The target was a blue (type 1) copper domain-containing protein from the Microgenomates group.

Target sequence: MLNKAETTVTNMETAVFNNPTKTPHFESSVPEHGSVLAGPVINVVINFNFDLAKNSSISIKRSAQEFGQGELVLDSNKLSMRRAMDSGAPDGTYTVTYQACWPDKSCHQGSFQFAVTRSKQDDFKDQTNRKEITLDLLNSSFEPENIRISKGTKITWVNKDVVEHYINTDPHPGHNYYKDQNSKLLKTNESYSLVFTKSGLYPYHCSAHADYMTGNILVD

Starting binder sequence: QRATFETTEERDRYLHELEQEYIRLQNSPNKDAARLVELDREMIEVFGDMSSKEYAEYKERYL

Computed backbone of the complex, before any changes:
């Protein structure tokens, strides 16, 4: 869906992305093609509208070097596949190449790109010296929107708005990038808590306001 | 009834006015919850009609 030219024209430090190739049944990925991220993702996650076979694969390369770690994991519903990314992966442009294989033993190859640019951490509130942090949901935003924490930090989101909100991992509406980061609907003064233990970037949003209420957690 | 606009600049100004009014009411001691819900629904509709590019431009200018 978000494979529009505008998501590939990012800009600033200048990532120039090759056009992506989508396989049949592709629905979404995290990261999306053309993303410029403040750090590596915990997994590249690719979502489909048809069952995948176990012989599917994901590679995550920069300058011909692989930064995917471990084996492909097929989600239990068989509609998503994921592969961990090295949390120490350097800045630069990454090409994800994936093989989507199907129960009839056919396969198709797709590709997309994203960049890691740690200077974008300048947009993050540094809370790496804290073990517990409270974030507010206020004015249909996460406050702060982007936060950097250490492994083992507990985040509690508290809804300070009159309107109700969710905490949901990306992407919308599948919410499967980090499955523990999905709350019930939060009424005013209700809260949701989560401890983050794995280094990497955690993009998320409120499903009631998915077009604009977004945020990022970066775990060192 | 859905607002309509002749230009993206008119839409963006209207949306920014909705956001400012929401913030004002949310910060008041006598919150008008029904009005806040109405503003929220209007903002969802207007933001939902934006492309990703239009939202990025709006965010850069107003947020």
């Amino acid at each position: 869906m978000l494979n529009k030219a505008e998501t590939t024209v990012t800009n600033m430090e200048t990532a120039v992305f090759n056009n992506p190739t989508k396989t049949p049944h592709f629905e979404s990925s995290v990261p999306e093609h053309g993303s410029v991220l403040a750090g590596p993702v915990i997994n590249v996650v690719i979502n489909f509208n048809f069952d995948l076979a176990k012989n599917s694969s994901i590679s995550i390369k920069r300058s011909a070097q692989e930064f995917g770690q471990g084996e492909l994991v097929l989600d239990s519903n068989k509609l998503s596949m994921r592969r961990a990314m090295d949390s120490g992966a350097p800045d630069g442009t990454y090409t994800v190449t994936y093989q989507a294989c199907w129960p009839d033993k056919s396969c198709h190859q797709g590709s997309f790109q994203f960049a890691v640019t740690r200077s974008k951490q300048d947009d993050f509130k540094d809370q790496t010296n804290r073990k517990e942090i409270t974030l507010d949901l206020l004015n249909s935003s996460f406050e702060p929107e982007n936060i950097r924490i250490s492994k083992g930090t507990k985040i509690t989101w508290v809804n300070k708005d009159v309107v109700e909100h969710y905490i949901n991992t990306d992407p919308h509406p599948g919410h499967n990038y980090y499955k523990d980061q999905n709350s019930k609907l939060l009424k005013t003064n209700e809260s949701y808590s989560l401890v983050f233990t794995k280094s990497g970037l955690y993009p998320y949003h409120c499903s009631a306001h998915a077009d604009y209420m977004t945020g990022n957690i970066l775990v060192d | 009834q859905r607002a309509t606009f002749e230009t993206t600049e008119e839409r963006d100004r209207y949306l920014h006015e909705l956001e400012q009014e929401y913030i004002r009411l949310q910060n008041s001691p006598n919150k008008d919850a029904a009005r806040l819900v109405e503003l929220d629904r209007e903002m969802i509709e207007v933001f939902g009609d934006m492309s990703s590019k239009e939202y990025a431009e709006y965010k850069e200018r107003y947020l």

All structures and changes in binding were computed predictions, and none was measured experimentally.

## Trial 1: Position 43

The starting design served as the first template and received phenylalanine in place of Met43, a helix 2 residue that only grazed target Tyr212. The modelled interface deteriorated sharply. No reliable binding pose emerged, and the slight original contact did not explain why this template responded so strongly.

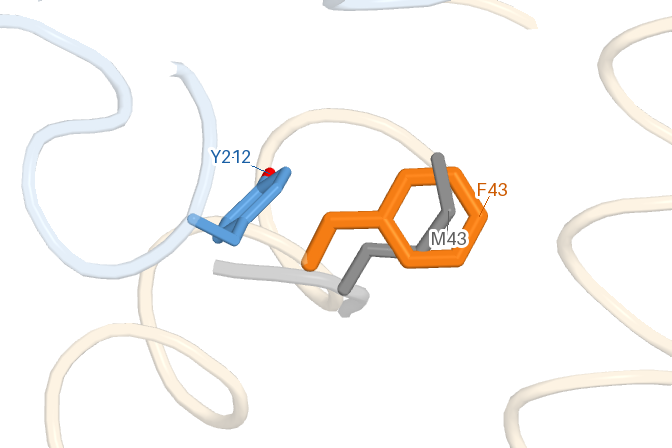
Phenylalanine (orange) in place of binder Met43 (gray) beside target Tyr212 (blue), with the variant overlaid on the template's pose. The close-ups each come from a single predicted structure, whose polar contacts are dashed; the description keeps to bonds found in a majority of the models.

## Trial 2: Position 23

Glutamate in place of Ile23 altered a helix 1 side chain that rested against target Asn139. By the model, the variant was far less likely to bind. It could not be placed with confidence, possibly because a charged group was a poor substitute for compact nonpolar packing.

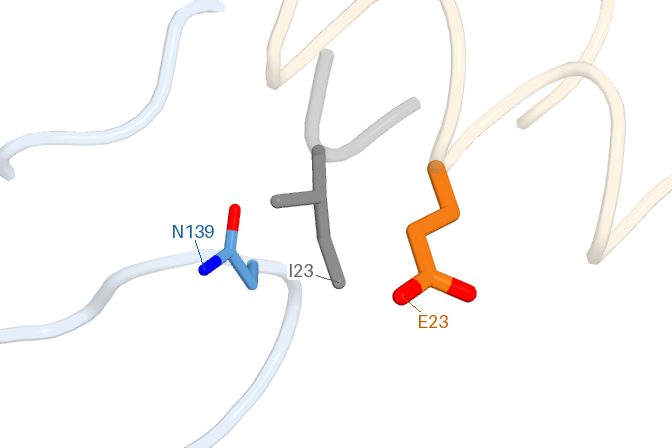
Glutamate in place of binder Ile23, next to target Asn139.

## Trial 3: Positions 23 and 40

This trial combined histidine in place of Ile23 with isoleucine in place of Asp40. Ile23 had touched target Asn139, while Asp40, on helix 2, had lain against target Val163 and His209 and hydrogen-bonded to the latter. The modelled interface deteriorated severely, leaving no dependable pose. Isoleucine's side chain cannot form that hydrogen bond, but the effects of the two swaps could not be separated.

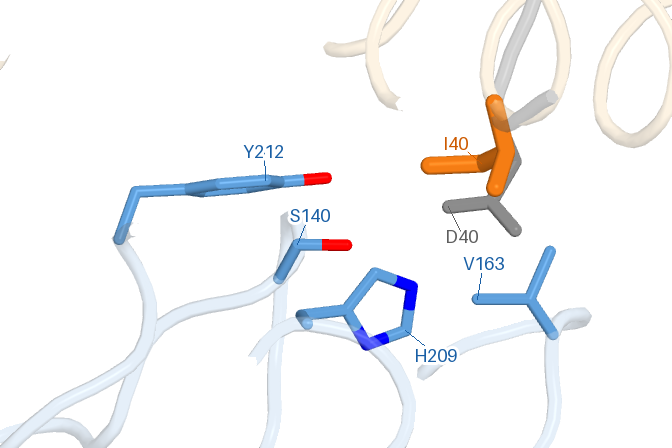
Isoleucine in place of binder Asp40, overlaid on the template's pose near target Ser140, Val163, His209 and Tyr212.

## Trial 4: Position 59

On helix 3, binder Lys59 formed a salt bridge with target Glu145. With histidine in place of Lys59, the design was much less likely to bind, by the model. Its position on the target became uncertain. Histidine is shorter and mostly neutral, so lysine's reach or charge may have mattered.

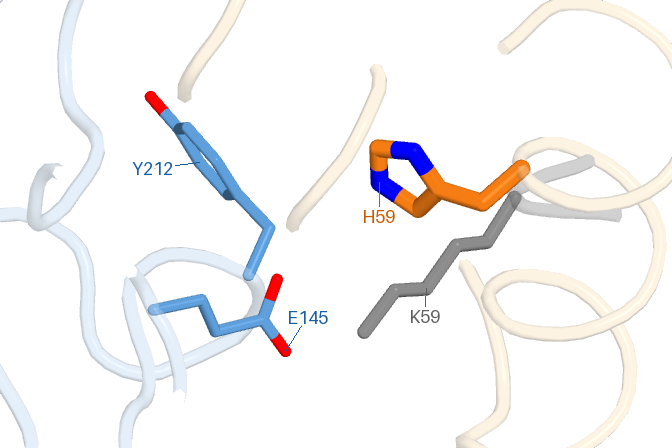
Histidine in place of binder Lys59, overlaid on the template's pose near target Glu145 and Tyr212.

## Trial 5: Positions 23 and 52

Glutamate in place of Ile23, the neighbour of target Asn139, was paired with phenylalanine in place of Ser52, a helix 3 residue without a consistent target contact. The modelled interface deteriorated greatly, and no clear pose was found. The glutamate alone had done the same in trial 2, so this showed only that the phenylalanine did not rescue it.

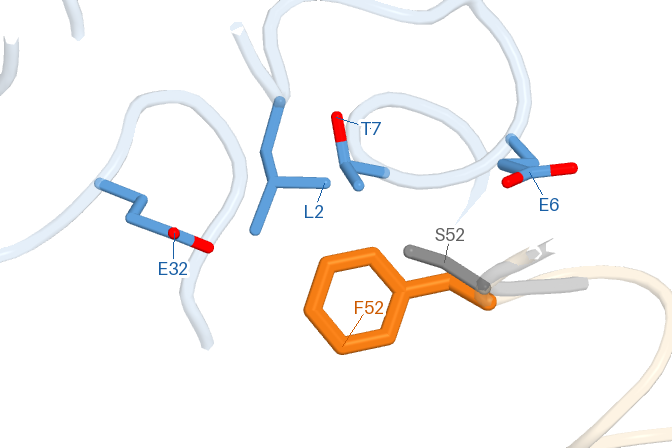
Phenylalanine in place of binder Ser52, overlaid on the template's pose with target Leu2, Glu6, Thr7 and Glu32.

## Trial 6: Position 47

Arginine in place of Phe47 removed a helix 2 ring that leaned on target Tyr212. The model judged this variant far less likely to bind and gave it no trustworthy pose. A flexible, charged side chain probably could not reproduce the packing between the two aromatic residues.

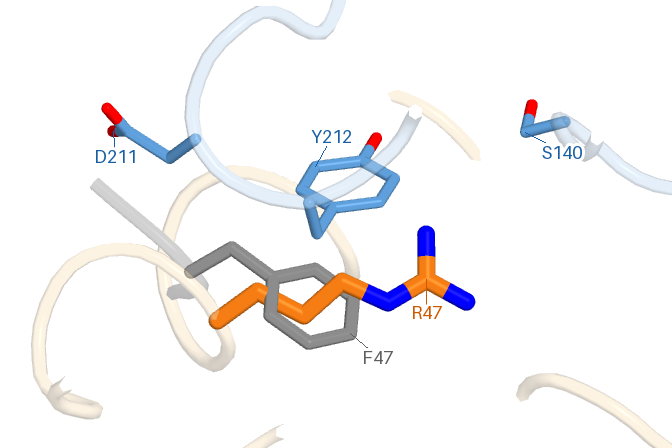
Arginine in place of binder Phe47, with target Ser140, Asp211 and Tyr212.

## Trial 7: Position 55

The next swap put lysine in place of Tyr55, a helix 3 residue that also lay against target Tyr212. The modelled interface improved, and the variant became the template.

Binder Lys55 packed against target Asp211 and formed a salt bridge with it. Binder Phe47 also gained contact with Asp211, and binder Lys59 exchanged its salt bridge to target Glu145 for a hydrogen bond to the Asp211 backbone. A complementary charge plausibly helped settle this part of the binder around the acidic loop residue.

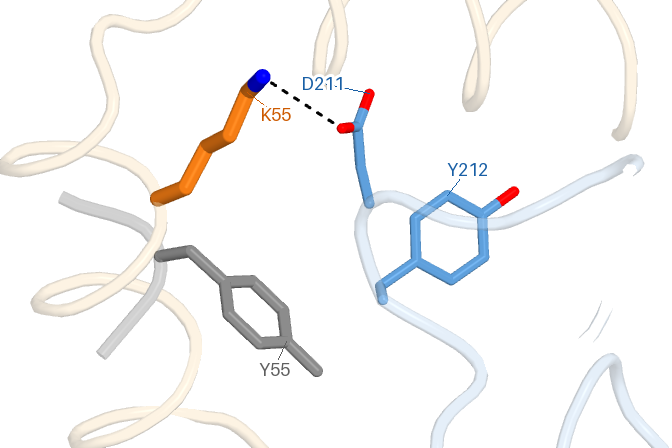
Lysine in place of binder Tyr55, beside target Asp211 and Tyr212.

## Trial 8: Position 33

Isoleucine in place of Ala33 enlarged a helix 2 residue that just brushed target Val162. Binding became far less likely, by the model, and no pose was well defined. The larger, branched side chain may have crowded the interface or suited the helix less well than alanine.

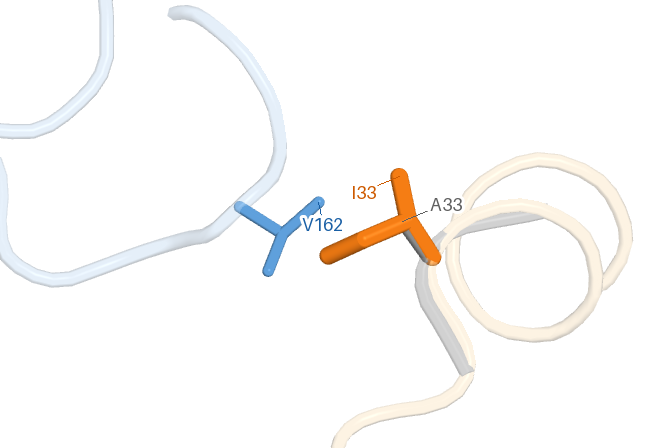
Isoleucine in place of binder Ala33, overlaid on the template's pose beside target Val162.

## Trial 9: Position 19

Binder Glu19, on helix 1, had no lasting contact with the target. With arginine in place of Glu19, the modelled interface improved, and the swap was carried forward alongside Lys55. The arginine hydrogen-bonded to target Ser141 and to the backbone of target Asn139. The benefit could have come from reaching the target with a longer side chain, from removing a negative charge, or from both.

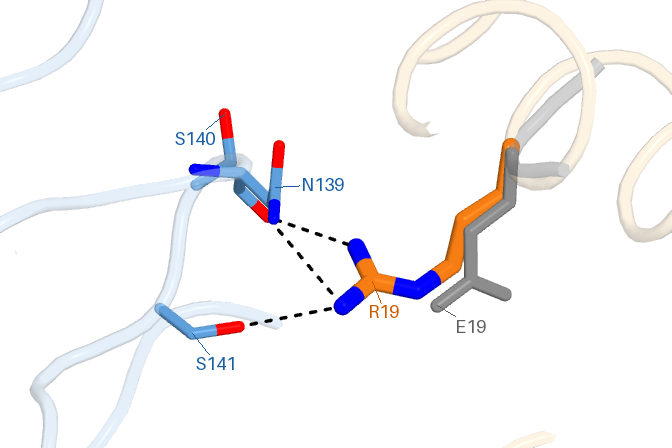
Arginine in place of binder Glu19, with target Asn139, Ser140 and Ser141.

## Trial 10: Positions 23 and 48

Leucine in place of Ile23 was tested with tyrosine in place of Gly48. The isoleucine had packed against target Asn139, and the glycine, on helix 2, had made marginal contact with target Asp211. The modelled interface deteriorated steeply.

Both new residues kept those contacts, and binder Gln26 gained a hydrogen bond to target Asp161. However, binder Arg19 lost its bond to target Ser141, and binder Tyr22 lost its packing and hydrogen bond with Asp161. Either swap might have disturbed the seating of helix 1.

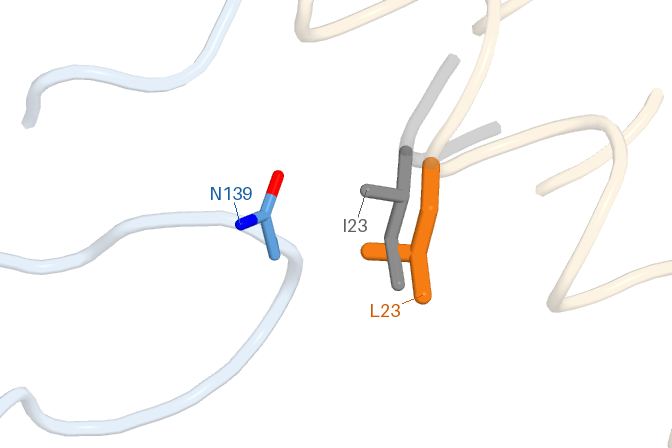
Leucine in place of binder Ile23, next to target Asn139.

## Trial 11: Position 22

Methionine in place of Tyr22 removed a helix 1 ring that contacted target Asn139, Asp161 and Val163 and hydrogen-bonded to Asp161. By the model, the variant was about as likely to bind as the template, which was retained.

Met22 made no persistent target contact. Elsewhere, binder Gln26, Lys31 and Met43 gained packing against target Asp161, Val162 and Tyr212, respectively, which may have offset the loss.

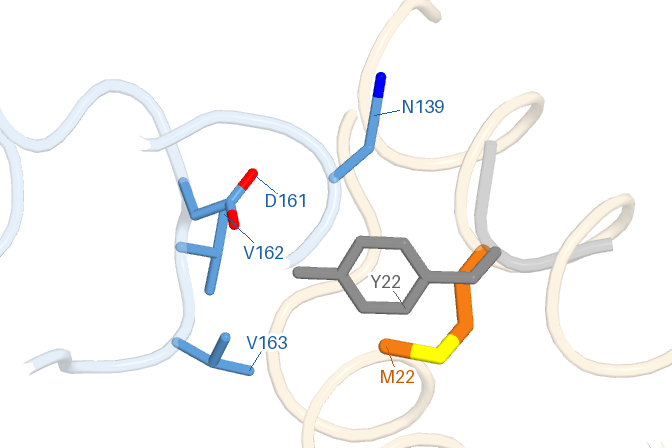
Methionine in place of binder Tyr22, with target Asn139, Asp161, Val162 and Val163.

## Trial 12: Positions 33 and 55

Tryptophan in place of Ala33 accompanied tyrosine in place of Lys55. The alanine had scarcely reached target Val162, whereas the lysine held the salt bridge to target Asp211. The resulting design was much less likely to bind, by the model.

The binder shifted, with Trp33 against target Val162 and Tyr55 against target His172 and Pro173. Binder Phe47 and Lys59 lost their contacts with Asp211, and binder Gln26 lost its bond to the backbone of target Lys160. Trials 7 and 8 suggested that both swaps could have contributed.

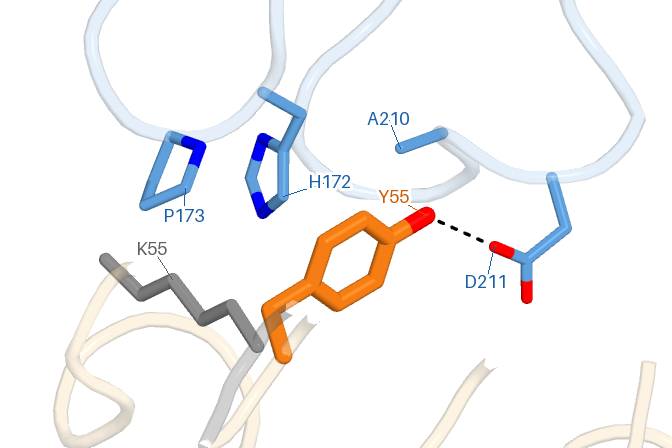
Tyrosine in place of binder Lys55, with the template overlaid on the new pose near target His172, Pro173, Ala210 and Asp211.

## Trial 13: Position 26

Binder Gln26, on helix 1, touched target Leu138 and hydrogen-bonded to the backbone of target Lys160. Lysine in place of Gln26 caused the modelled interface to deteriorate markedly, with no reliable pose. The site probably suited a neutral amide, which can both donate and accept hydrogen bonds, better than a charged amine.

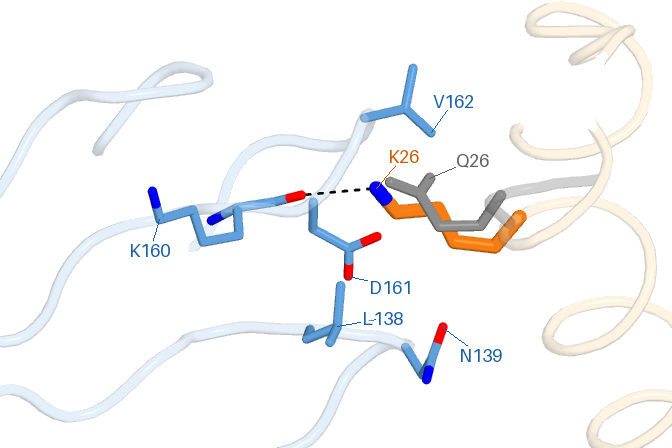
Lysine in place of binder Gln26, with target Leu138, Asn139, Lys160, Asp161 and Val162.

## Trial 14: Position 40

Methionine in place of Asp40 changed the residue that sat against target Val163 and His209 and hydrogen-bonded to that histidine. The model found the variant far less likely to bind and could not position it securely. Nonpolar packing apparently could not stand in for the short, hydrogen-bonding aspartate.

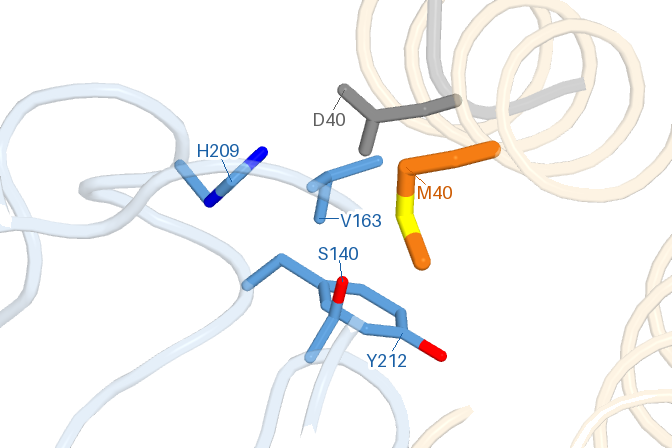
Methionine in place of binder Asp40, with target Ser140, Val163, His209 and Tyr212.

## Trial 15: Position 40

Glutamate in place of Asp40 kept the charge facing target Val163 and His209 while lengthening the side chain by one carbon. The modelled interface deteriorated sharply.

Glu40 preserved the packing and the hydrogen bond, and binder Gln26 gained contact with target Asp161. However, binder Arg19 lost its bond to target Ser141, and binder Lys59 no longer rested on target Tyr212. The extra length may have strained the fit elsewhere, suggesting that size mattered here as well as charge.

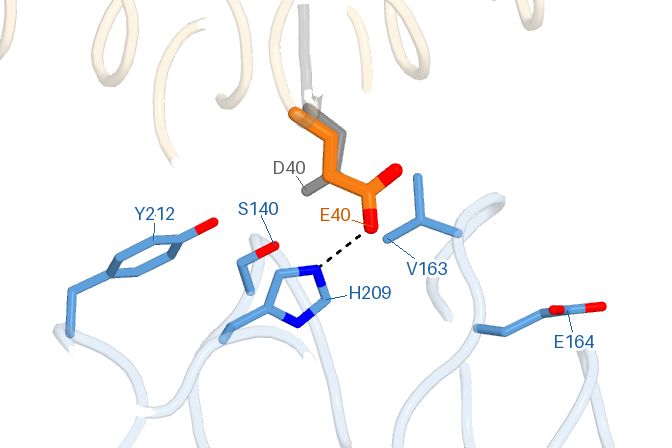
Glutamate in place of binder Asp40, with target Ser140, Val163, Glu164, His209 and Tyr212.

## Trial 16: Position 19

Methionine in place of Arg19 removed the side chain that bonded to target Ser141 and the Asn139 backbone. The modelled interface held roughly level, and the template kept its arginine.

Met19 packed against target Tyr212, while binder Lys59 lost contact with that ring. The new packing may have compensated for the hydrogen bonds, or the gain in trial 9 may have come largely from removing glutamate.

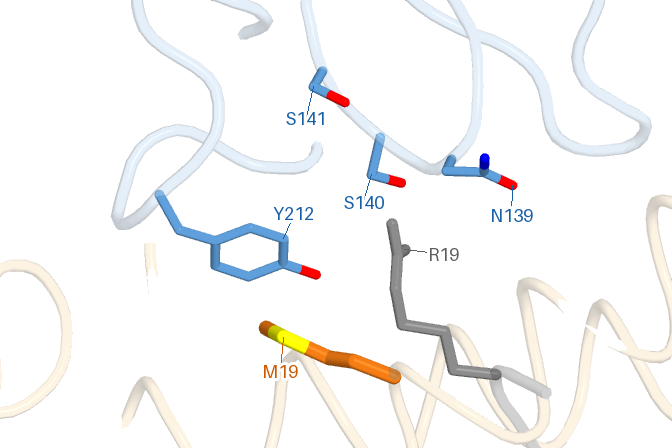
Methionine in place of binder Arg19, with target Asn139, Ser140, Ser141 and Tyr212.

## Trial 17: Positions 27 and 43

Alanine in place of Asn27, a helix 1 residue with no stable target contact, was combined with phenylalanine in place of Met43, which lightly touched target Tyr212. This variant was more likely to bind, by the model, and both swaps entered the template.

Phe43 packed against Tyr212, while Ala27 formed no regular contact. Binder Gln26 traded its hydrogen bond to the backbone of target Lys160 for one to target Asp161. Aromatic packing and alanine's preference for helices could each have helped, but neither swap was isolated on this template. Given its failure in trial 1, Phe43 appeared to depend on its background, which now included Arg19, Ala27 and Lys55.

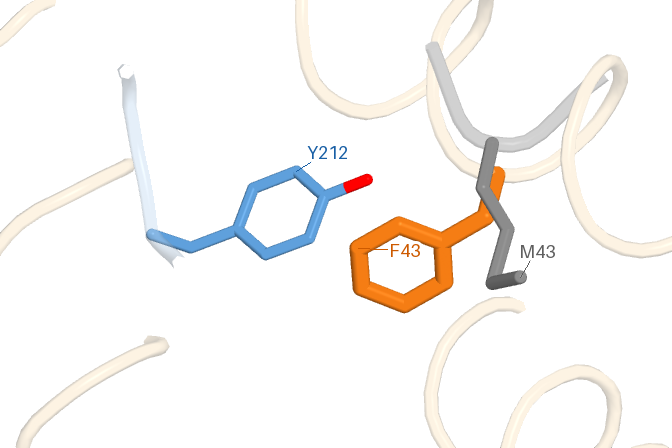
Phenylalanine in place of binder Met43, beside target Tyr212.

## Trial 18: Position 60

Methionine in place of Glu60 altered a helix 3 residue that did not consistently meet the target. By the model, the likelihood of binding was essentially unchanged, and the swap was not kept. Met60 likewise found no steady partner, which probably explained the tolerance.

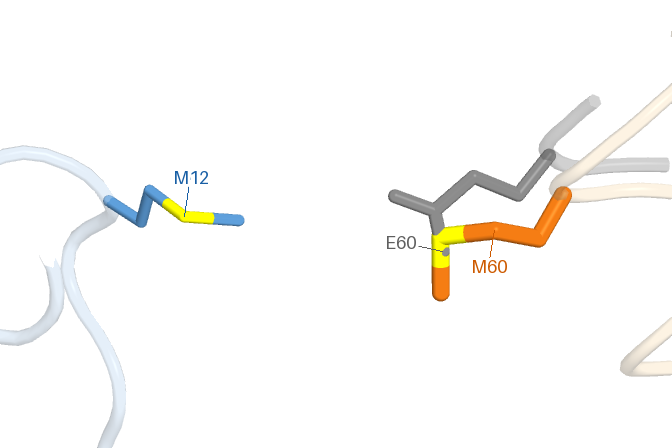
Methionine in place of binder Glu60, with target Met12.

## The highest-ranked design

The design from trial 17 ranked highest and was far more likely to bind than the start, by the model. It carried arginine in place of Glu19, alanine in place of Asn27, phenylalanine in place of Met43 and lysine in place of Tyr55, and its interface was predicted with confidence.

Final binder sequence: QRATFETTEERDRYLHELRQEYIRLQASPNKDAARLVELDREFIEVFGDMSSKEKAEYKERYL

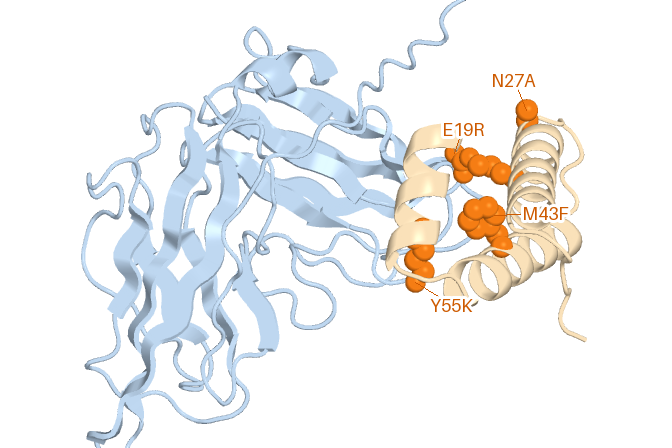
The final complex, with the target in pale blue, the binder in pale orange and the side chains that differ from the start as orange spheres.

## What the predictions favored

Around target Asp211 and Tyr212, the predictions favored positive charge beside aromatic packing. Binder Lys55 paired with the aspartate, Lys59 bonded to its backbone, and Phe47 lay against both target residues. Binder Phe43 added packing on the tyrosine, but was favored only in company with the other retained swaps. Opposite target His209 and Val163, the preference was for a short acid, binder Asp40. Binder Leu36 and Ile44 supplied nonpolar contacts to target Val162 and His209, respectively, but were never varied.

On binder helix 1, the predictions favored the nonpolar Ile23 against target Asn139 and the amide of Gln26 near target Leu138 and Asp161. Binder position 19 accepted arginine or methionine, and position 22 tyrosine or methionine.

The single swaps to avoid, by the model, were glutamate at binder position 23, lysine at 26, isoleucine at 33, arginine at 47, histidine at 59, and methionine or even the similarly charged glutamate at 40.